Researcher: Which surface of the target does the binder cover? The target is a cupin type-2 domain-containing protein from Bacteria, and the binder is a nanobody, numbered here straight along its chain.
Target sequence: MPLVPTRRAGLAERRLITPEDSQHQNMVLIDADSGAEVELHPVSNSESFFILRGEVEVFGDGWSELLGPGDSCYFPPGMEHGARVPAGSAQFLIVFAPCGVSRAPEPPR
Starting nanobody: QVQLVETGGGLVQPGGSLRLSCTASGFTFSLWTMTWYRQAPGKQRELVAVIGAVRGRTNYTDSVRGRFTISRDNTKNMVYLQMNSLKPEDTAVYYCNVSGGDSWGQGTQVTVSS

This is the structural model for those sequences.
């Protein structure tokens, strides 16, 4: 599937496993430009990140960490978190589980 | 309150070296990614180098990669920038901060001139 630009600047999203494919999980591939950022936000489902290329800074209330290729992290439901790409570009996977309501704003599928 | 104190700047010739230090307080230093920024006159503040809190990963803006090295000491709440092979283009006020922070120190002036 081709990458589809997200509604957030500097991010492009390809939906690999969608709610139509599975009611148990969703998976997206993110390509992010240098300086791309998603501010703190809560989610109704869990999110797991896995970094494929480059570096992604993930952060929450009172903490932040820099992730690189082969690193993962997990955000349980309700945990506020954000991410940014401080230098260079990055590519990472996000798994949402269980499958839940998309956060606004996201493009319709 | 977040406090950041930068030291180690000075006047050097091209090709020279400097080591900057930053002392941080007012937050749990070991939990935060730390970043060096710089600002030349008339320009926007730009990222220079970043270092993760626990995993120790680093990254650099392209213009300094291979010449600058960021490091940290979580026992002393300090972050460092070793600057080698300095160029006139590196002339700026250098600042450290927690990533995403909006409280700034005075910075330390680095001047590279022939």
């Amino acid at each position: 599937m081709p990458l589809v630009p997200t509604r957030r600047a500097g991010l492009a999203e390809r939906r690999l496993i969608t709610p139509e494919d599975s009611q148990h999980q969703n998976m997206v591939l993110i390509d992010a430009d240098s300086g791309a950022e998603v501010e703190l936000h809560p989610v109704s489902n869990s999110e797991s990140f896995f970094i494929l290329r480059g570096e992604v800074e993930v952060f929450g209330d009172g903490w932040s960490e820099l992730l690189g290729p082969g690193d993962s992290c997990y955000f349980p439901p309700g945990m506020e978190h954000g991410a940014r790409v401080p230098a260079g570009s990055a590519q990472f996977l996000i798994v949402f589980a269980p499958c839940g309501v998309s956060r606004a704003p996201e493009p319709p599928r | 309150q977040v406090q950041l104190v930068e030291t180690g700047g000075g006047l050097v010739q091209p090709g020279g070296s400097l080591r900057l230090s930053c002392t941080a307080s007012g937050f749990t230093f070991s939990l935060w990614t730390m970043t060096w920024y710089r600002q030349a006159p008339g320009k926007q503040r730009e990222l220079v180098a970043v270092i993760g809190a626990v995993r120790g990963r680093t990254n650099y803006t392209d213009s300094v990669r291979g010449r600058f090295t960021i490091s940290r000491d979580n026992t002393k709440n300090m972050v460092y920038l070793q600057m080698n092979s300095l160029k006139p283009e590196d002339t700026a006020v250098y600042y450290c901060n927690v990533s995403g922070g909006d409280s700034w120190g005075q910075g330390t002036q680095v001047t590279v001139s022939s």

Modeller: It covers a strand-rich face with an acidic character. The target's Glu57, Glu65 and Asp71 supply negative charge, Trp63, Leu66 and Leu67 offer greasy surface, and loops add Gly62, Pro69, Pro86 and Ala87. Both the complexes and the verdicts on binding are computed predictions, not measurements. In the starting model, CDR1 lies along Gly62 to Ser64, while CDR2 reaches Glu65 and beyond, with binder Arg55 and Arg57 both pairing with Asp71.

Researcher: Take W32A with G52H. Trp32 is in CDR1, Gly52 in CDR2. What happens?

Modeller: The modelled interface deteriorates severely, and the start remains the best design so far. Trp32 hydrogen-bonds to the backbone of target Gly62 and lies against Gly62, Trp63 and Ser64; Gly52 only grazes Glu65 and Leu66. The mutant has no trustworthy placement, so its new contacts can't be read. Alanine is probably too small to replace the indole, but the substitutions aren't separated.

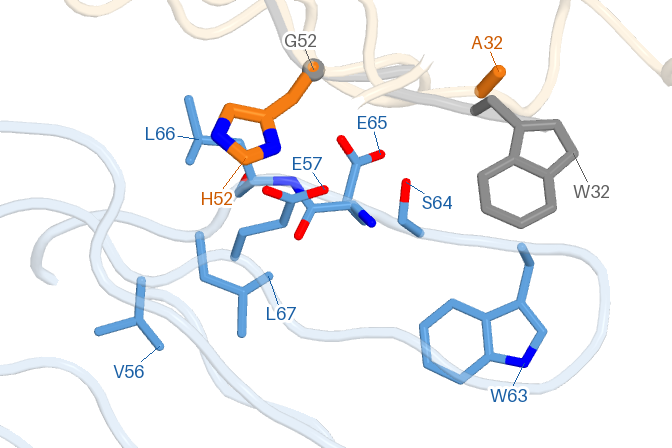
W32A and G52H laid onto the earlier pose near target Trp63, Ser64 and Glu65, with old side chains gray, new ones orange and target residues blue. Here and below, any dashes link polar atoms that lie close in one sampled model; only those that persist from model to model count as bonds in the text.

Researcher: And W32L with T33V, neighbours in CDR1?

Modeller: Again the modelled interface deteriorates severely, and nothing is carried forward. Thr33 packs against target Glu57 and Ser64 and hydrogen-bonds to Ser64 through both side chain and backbone. The mutant's placement is unreliable too. A likely factor is lost polarity, since neither leucine nor valine can form a side-chain hydrogen bond.

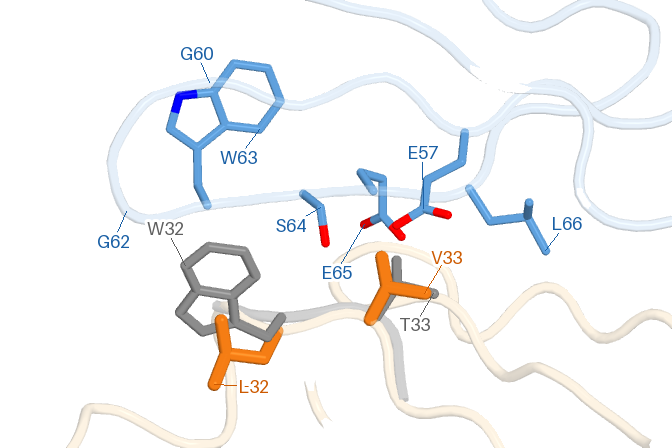
W32L and T33V laid onto the earlier pose near target Glu57, Trp63 and Ser64.

Researcher: What about T33S alone?

Modeller: Here the modelled interface improves greatly, so T33S is carried forward. Ser33 keeps its backbone bonds to target Ser64, and its side chain now bonds to the backbone of Leu66. It gives up the packing on Glu57 and Ser64, and Arg57 loses its packing on Leu67. Serine is smaller yet keeps the hydroxyl, which may suit this tight spot, though the contacts alone don't account for so large a gain.

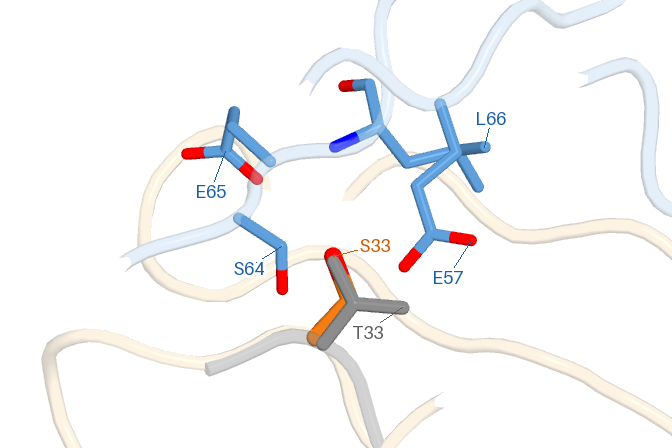
T33S beside target Glu57, Ser64 and Leu66.

Researcher: Next, N59V at the end of CDR2 with G100R in CDR3.

Modeller: The modelled interface improves, and both substitutions join the best design so far. Asn59 hydrogen-bonds to target Glu55 and to the backbone of Ala87; Val59 trades those bonds for packing on Glu55, Leu66 and Pro86. Gly100 has no steady contact, whereas Arg100 packs on Phe59. Thr35 gains a bond to Arg84 as Ser99 loses one to Glu57. Nonpolar valine plausibly suits Leu66 and Pro86, but the credit can't be divided.

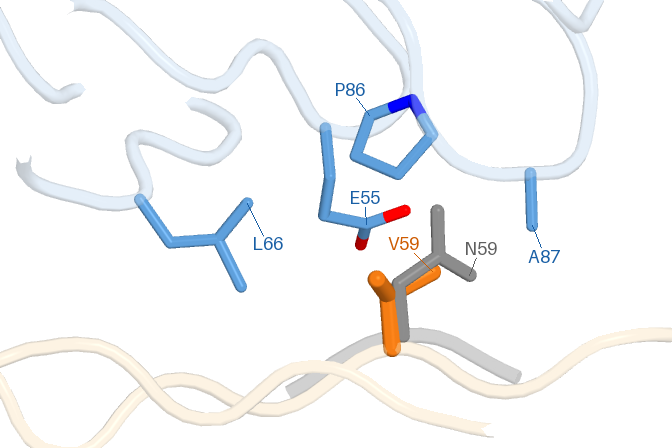
N59V beside target Glu55, Leu66 and Pro86.

Researcher: G52S and A53N, side by side in CDR2?

Modeller: The modelled interface deteriorates severely, so both are dropped. Ser52 does gain a hydrogen bond to target Glu65, and Asn53 swaps its backbone bond to Glu65 for a side-chain bond to the backbone of Ser64. Ser99 also regains Glu57. However, Arg55 loses its backbone bond to Glu65 and its packing on Leu67, and Thr35 loses Arg84. Perhaps the added polar side chains disturb the loop's backbone bonding to Glu65.

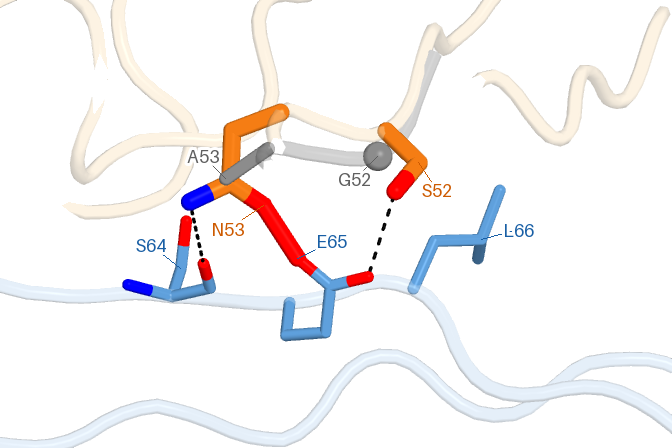
G52S and A53N beside target Ser64, Glu65 and Leu66.

Researcher: G52E with R55L, also in CDR2?

Modeller: Another severe deterioration of the modelled interface; the best design so far stands. Arg55 forms a salt bridge with target Asp71, bonds to the backbone of Ser72, and packs on Glu65, Leu67 and Asp71, while its own backbone bonds to Glu65. No dependable pose emerges for the mutant. Swapping a positive charge for a neutral side chain and adding a negative one probably suits an acidic surface poorly.

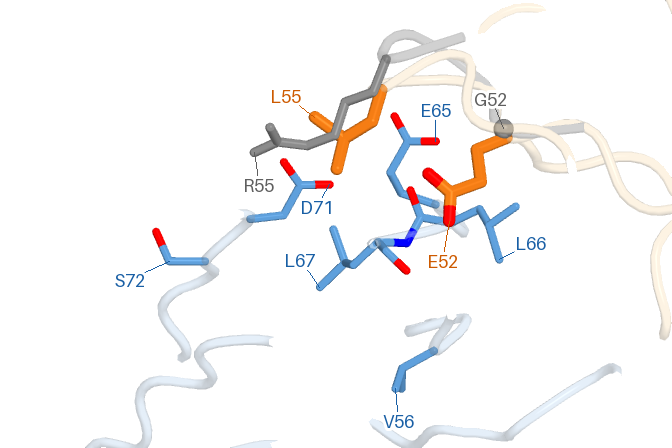
G52E and R55L laid onto the earlier pose near target Glu65, Leu67 and Asp71.

Researcher: W32M with R57L, which joins CDR1 to CDR2?

Modeller: The modelled interface deteriorates severely, and neither is kept. Met32 still packs on target Gly62 and Trp63 but loses the hydrogen bond. Arg57 packs on Leu66, Leu67 and Gly68, bonds to the backbone of Pro69 and pairs with Asp71; Leu57 keeps only the two leucines. Arg55 also loses its packing. Uncharged leucine cannot replace the salt bridge, which may be part of the cost.

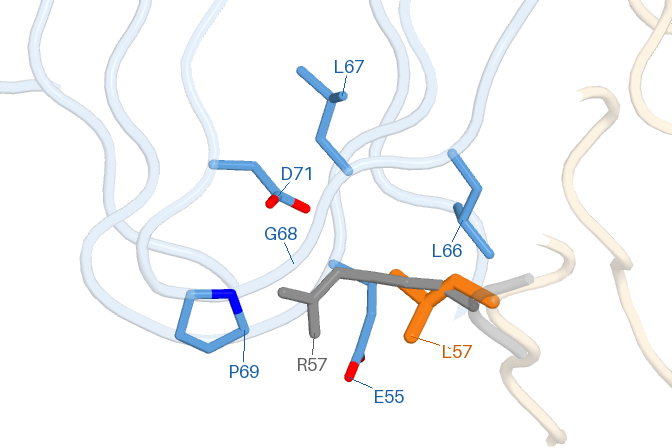
R57L beside target Leu66, Leu67 and Asp71.

Researcher: L31S and W32R, both in CDR1?

Modeller: The modelled interface stays about level, so the best design so far is unchanged. Leu31 packs on target Trp63 and pairs backbone to backbone with Ser64. Ser31 keeps that pairing and swaps the packing for a bond to the backbone of Gly62. Arg32 loses Trp32's bond there but still packs on Gly62 and Trp63. Ser33 gains packing on Ser64, and Ser99 a bond to Glu57. One polar contact may be standing in for another.

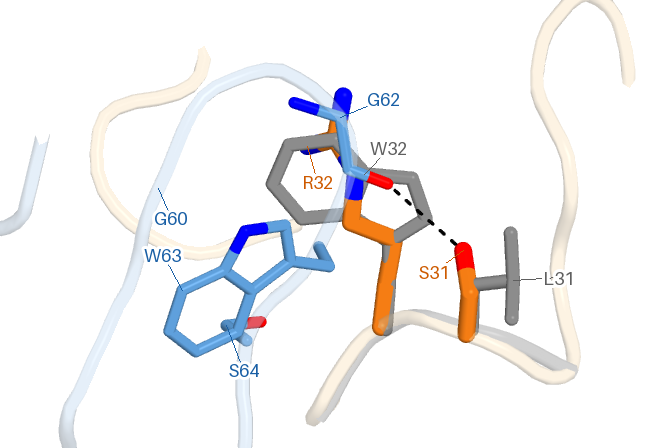
L31S and W32R beside target Gly62, Trp63 and Ser64.

Researcher: L31D with S99A, the latter in CDR3?

Modeller: The modelled interface deteriorates, and neither is adopted. Asp31 retains both the packing on target Trp63 and the pairing with Ser64, and residue 99 makes only light contact before and after. Ser33 loses its backbone pairing with Ser64, and Arg55 its packing on Glu65. A negative charge facing an acidic surface is a plausible culprit, though S99A could contribute.

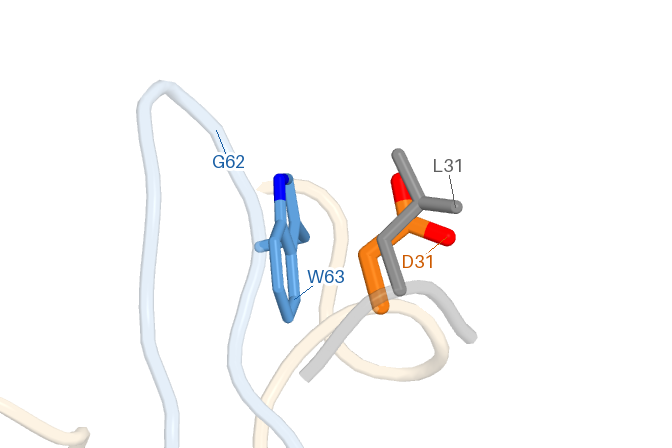
L31D beside target Gly62 and Trp63.

Researcher: R55H with R100F?

Modeller: No clear change: the modelled interface holds steady, and the best design so far remains. His55 merely brushes target Glu65, giving up the salt bridge and the other Arg55 contacts. Phe100 packs on Phe59 and also Arg84, while Ser99 gains bonds to Glu57 and Arg84. Ser33 loses its backbone pairing, and Arg57 its bond to Pro69. Aromatic packing in CDR3 may offset the CDR2 losses.

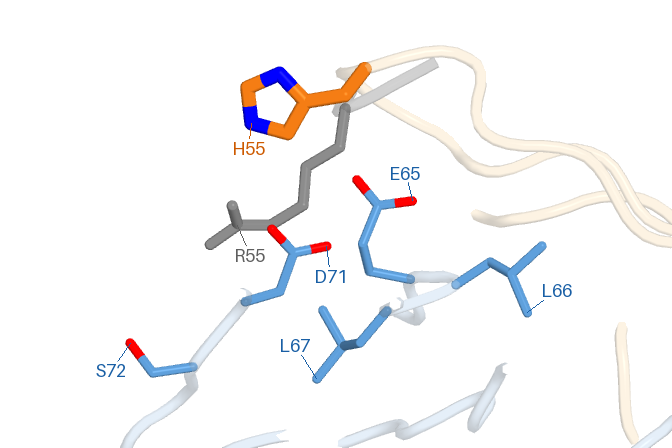
R55H beside target Glu65, Asp71 and Ser72.

Researcher: L31R with S99G?

Modeller: The modelled interface improves, and both are carried forward. Arg31 keeps the packing on target Trp63 and the pairing with Ser64, and adds a bond to the backbone of Gly62. Gly99 touches only Phe59, lightly, while Ser33 gains packing on Glu57. Positive charge at 31 probably suits the acidic surroundings, but S99G's share is unknown.

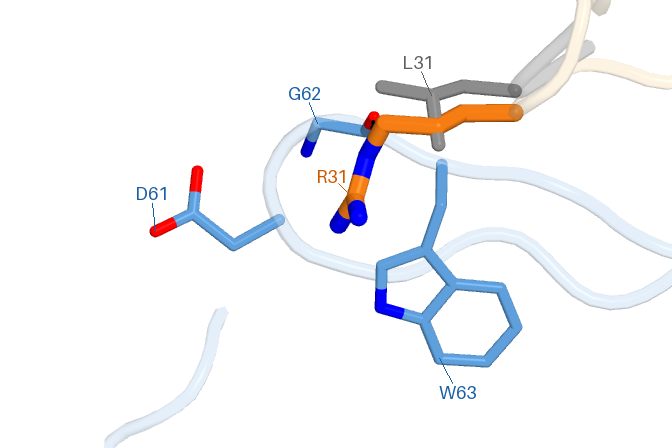
L31R beside target Asp61, Gly62 and Trp63.

Researcher: W32Y by itself?

Modeller: The modelled interface is essentially unchanged, so Trp32 stays. Tyr32 keeps the bond to the backbone of target Gly62 and the packing on Gly62 and Trp63, losing only Ser64. Arg100 gains a salt bridge with Glu37. Tyrosine is also aromatic and polar, which likely explains the near-equivalence.

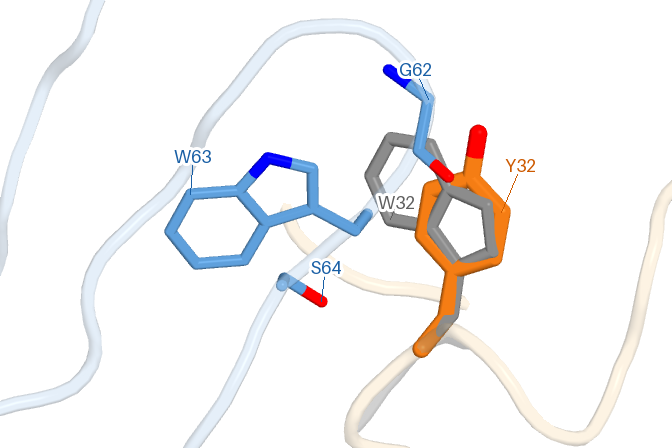
W32Y beside target Gly62, Trp63 and Ser64.

Researcher: G52Y by itself?

Modeller: The modelled interface deteriorates severely, and Gly52 stays. Glycine only skims target Glu65 and Leu66; with tyrosine, the model finds no pose worth trusting. The bulk of the new side chain is the likely problem, and here no second substitution shares the blame.

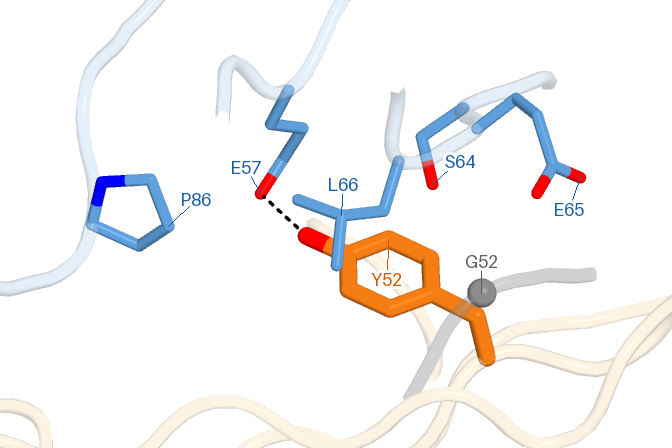
G52Y beside target Ser64, Glu65 and Leu66.

Researcher: G52M with R55I?

Modeller: The modelled interface deteriorates severely once more, and the best design so far stands. Gly52's light touch and Arg55's links to target Glu65, Leu67, Asp71 and Ser72 can't be followed into the mutant, whose placement is uncertain. Methionine adds bulk where glycine sits and isoleucine removes a charge; either could matter.

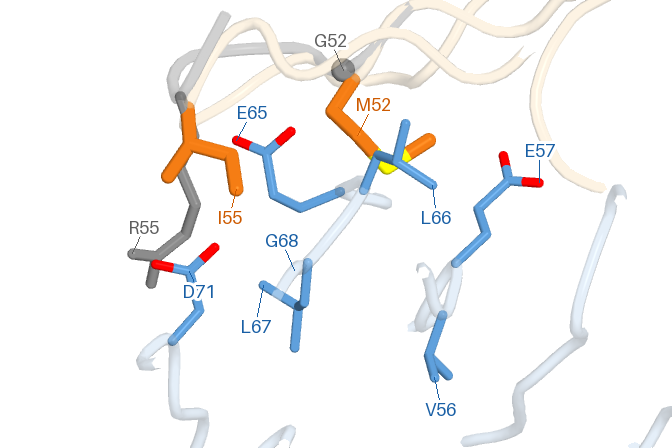
G52M and R55I laid onto the earlier pose near target Glu65, Leu66 and Asp71.

Researcher: R57I alone?

Modeller: The modelled interface deteriorates, though not drastically, and Arg57 is retained. Ile57 still packs on target Leu66 and Leu67 but loses Gly68, the bond to Pro69's backbone and the salt bridge with Asp71. Arg55 loses its packing on Glu65 and Leu67 and its bond to Ser72. Greasy contact alone apparently doesn't make up for the missing charge.

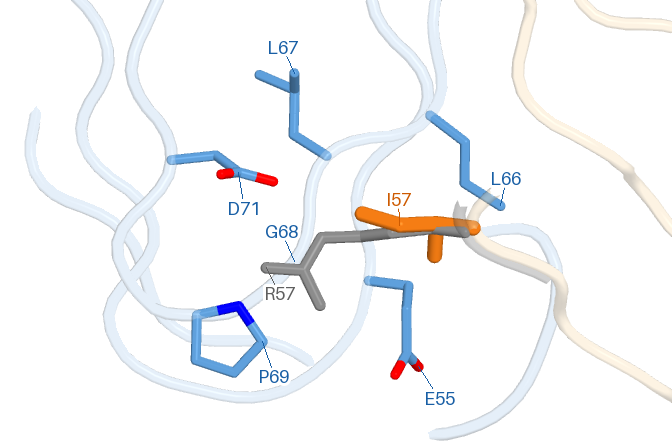
R57I beside target Leu66, Leu67 and Asp71.

Researcher: W32L with R57S?

Modeller: The modelled interface deteriorates severely, and both are rejected. Leu32 packs on target Gly62 and Trp63 without the hydrogen bond. Ser57 bonds to the backbone of Leu66 and packs there, but its short, neutral side chain cannot pair with Asp71. Arg31 loses Gly62, and Ser33 loses its packing on Glu57 and pairing with Ser64. New contacts from Val59 to Ala87 and Arg100 to Glu37 evidently don't compensate.

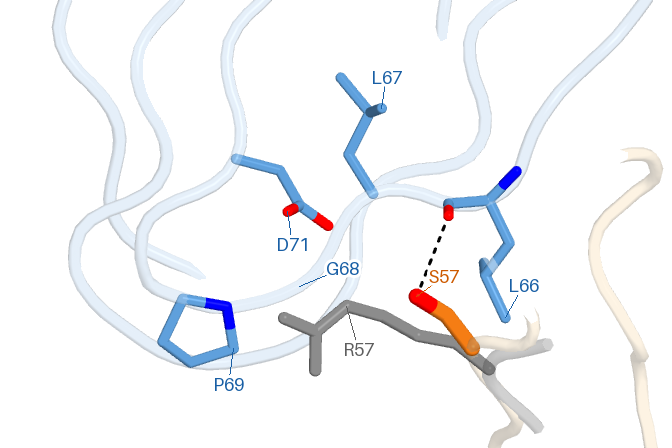
R57S beside target Leu66, Pro69 and Asp71.

Researcher: And R57I with G99R?

Modeller: The modelled interface deteriorates, so neither is kept. Ile57 again holds only target Leu66 and Leu67. Arg99 gains a salt bridge with Glu37 and packing on Phe59, yet sits near the like-charged Arg84, and Val59 adds packing on Ala87. The new salt bridge apparently can't repay the losses, one of which is the pairing with Asp71.

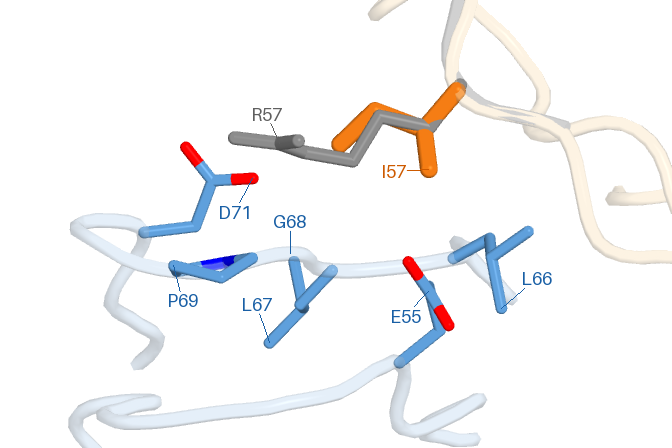
R57I beside target Leu67, Pro69 and Asp71.

Researcher: Which design finishes on top?

Modeller: The one carrying L31R, T33S, N59V, S99G and G100R. Its modelled interface is greatly improved over the start, with a confident predicted pose.
Final nanobody: QVQLVETGGGLVQPGGSLRLSCTASGFTFSRWSMTWYRQAPGKQRELVAVIGAVRGRTVYTDSVRGRFTISRDNTKNMVYLQMNSLKPEDTAVYYCNVGRGDSWGQGTQVTVSS

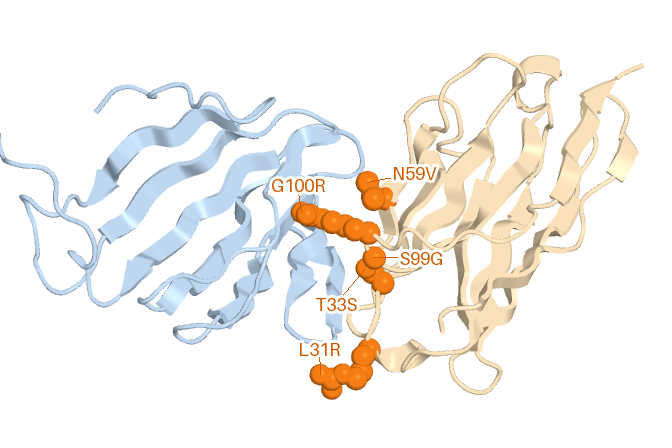
The whole final complex, target pale blue and binder pale orange, with the side chains that differ from the start as orange spheres.

Researcher: So what does this target want from a binder?

Modeller: The predictions favor a small hydroxyl side chain at 33, where serine clearly beats threonine, beside target Ser64 and Leu66. At 32 they favor a side chain that is aromatic and polar, tryptophan or tyrosine, against Gly62 and Trp63. Arginine also holds level there alongside L31S, while alanine, leucine and methionine appear only in failing pairs. Position 57 wants arginine for Asp71 and the neighbouring leucines; isoleucine alone is worse.

Other lessons are less certain. Arginine at 31 looks favorable and aspartate unfavorable, but both came with changes at 99. Arginine at 55 makes many contacts, yet histidine holds level beside R100F, so it may be replaceable. Valine at 59 suits Leu66 and Pro86, and arginine or phenylalanine at 100 can pack on Phe59, though neither position was tested alone. Above all, the predictions favor leaving Gly52 alone: tyrosine there is damaging by itself, and every other replacement appears in a failing pair. Avoid adding negative charge against this acidic face, or trading Arg57 for a merely greasy side chain.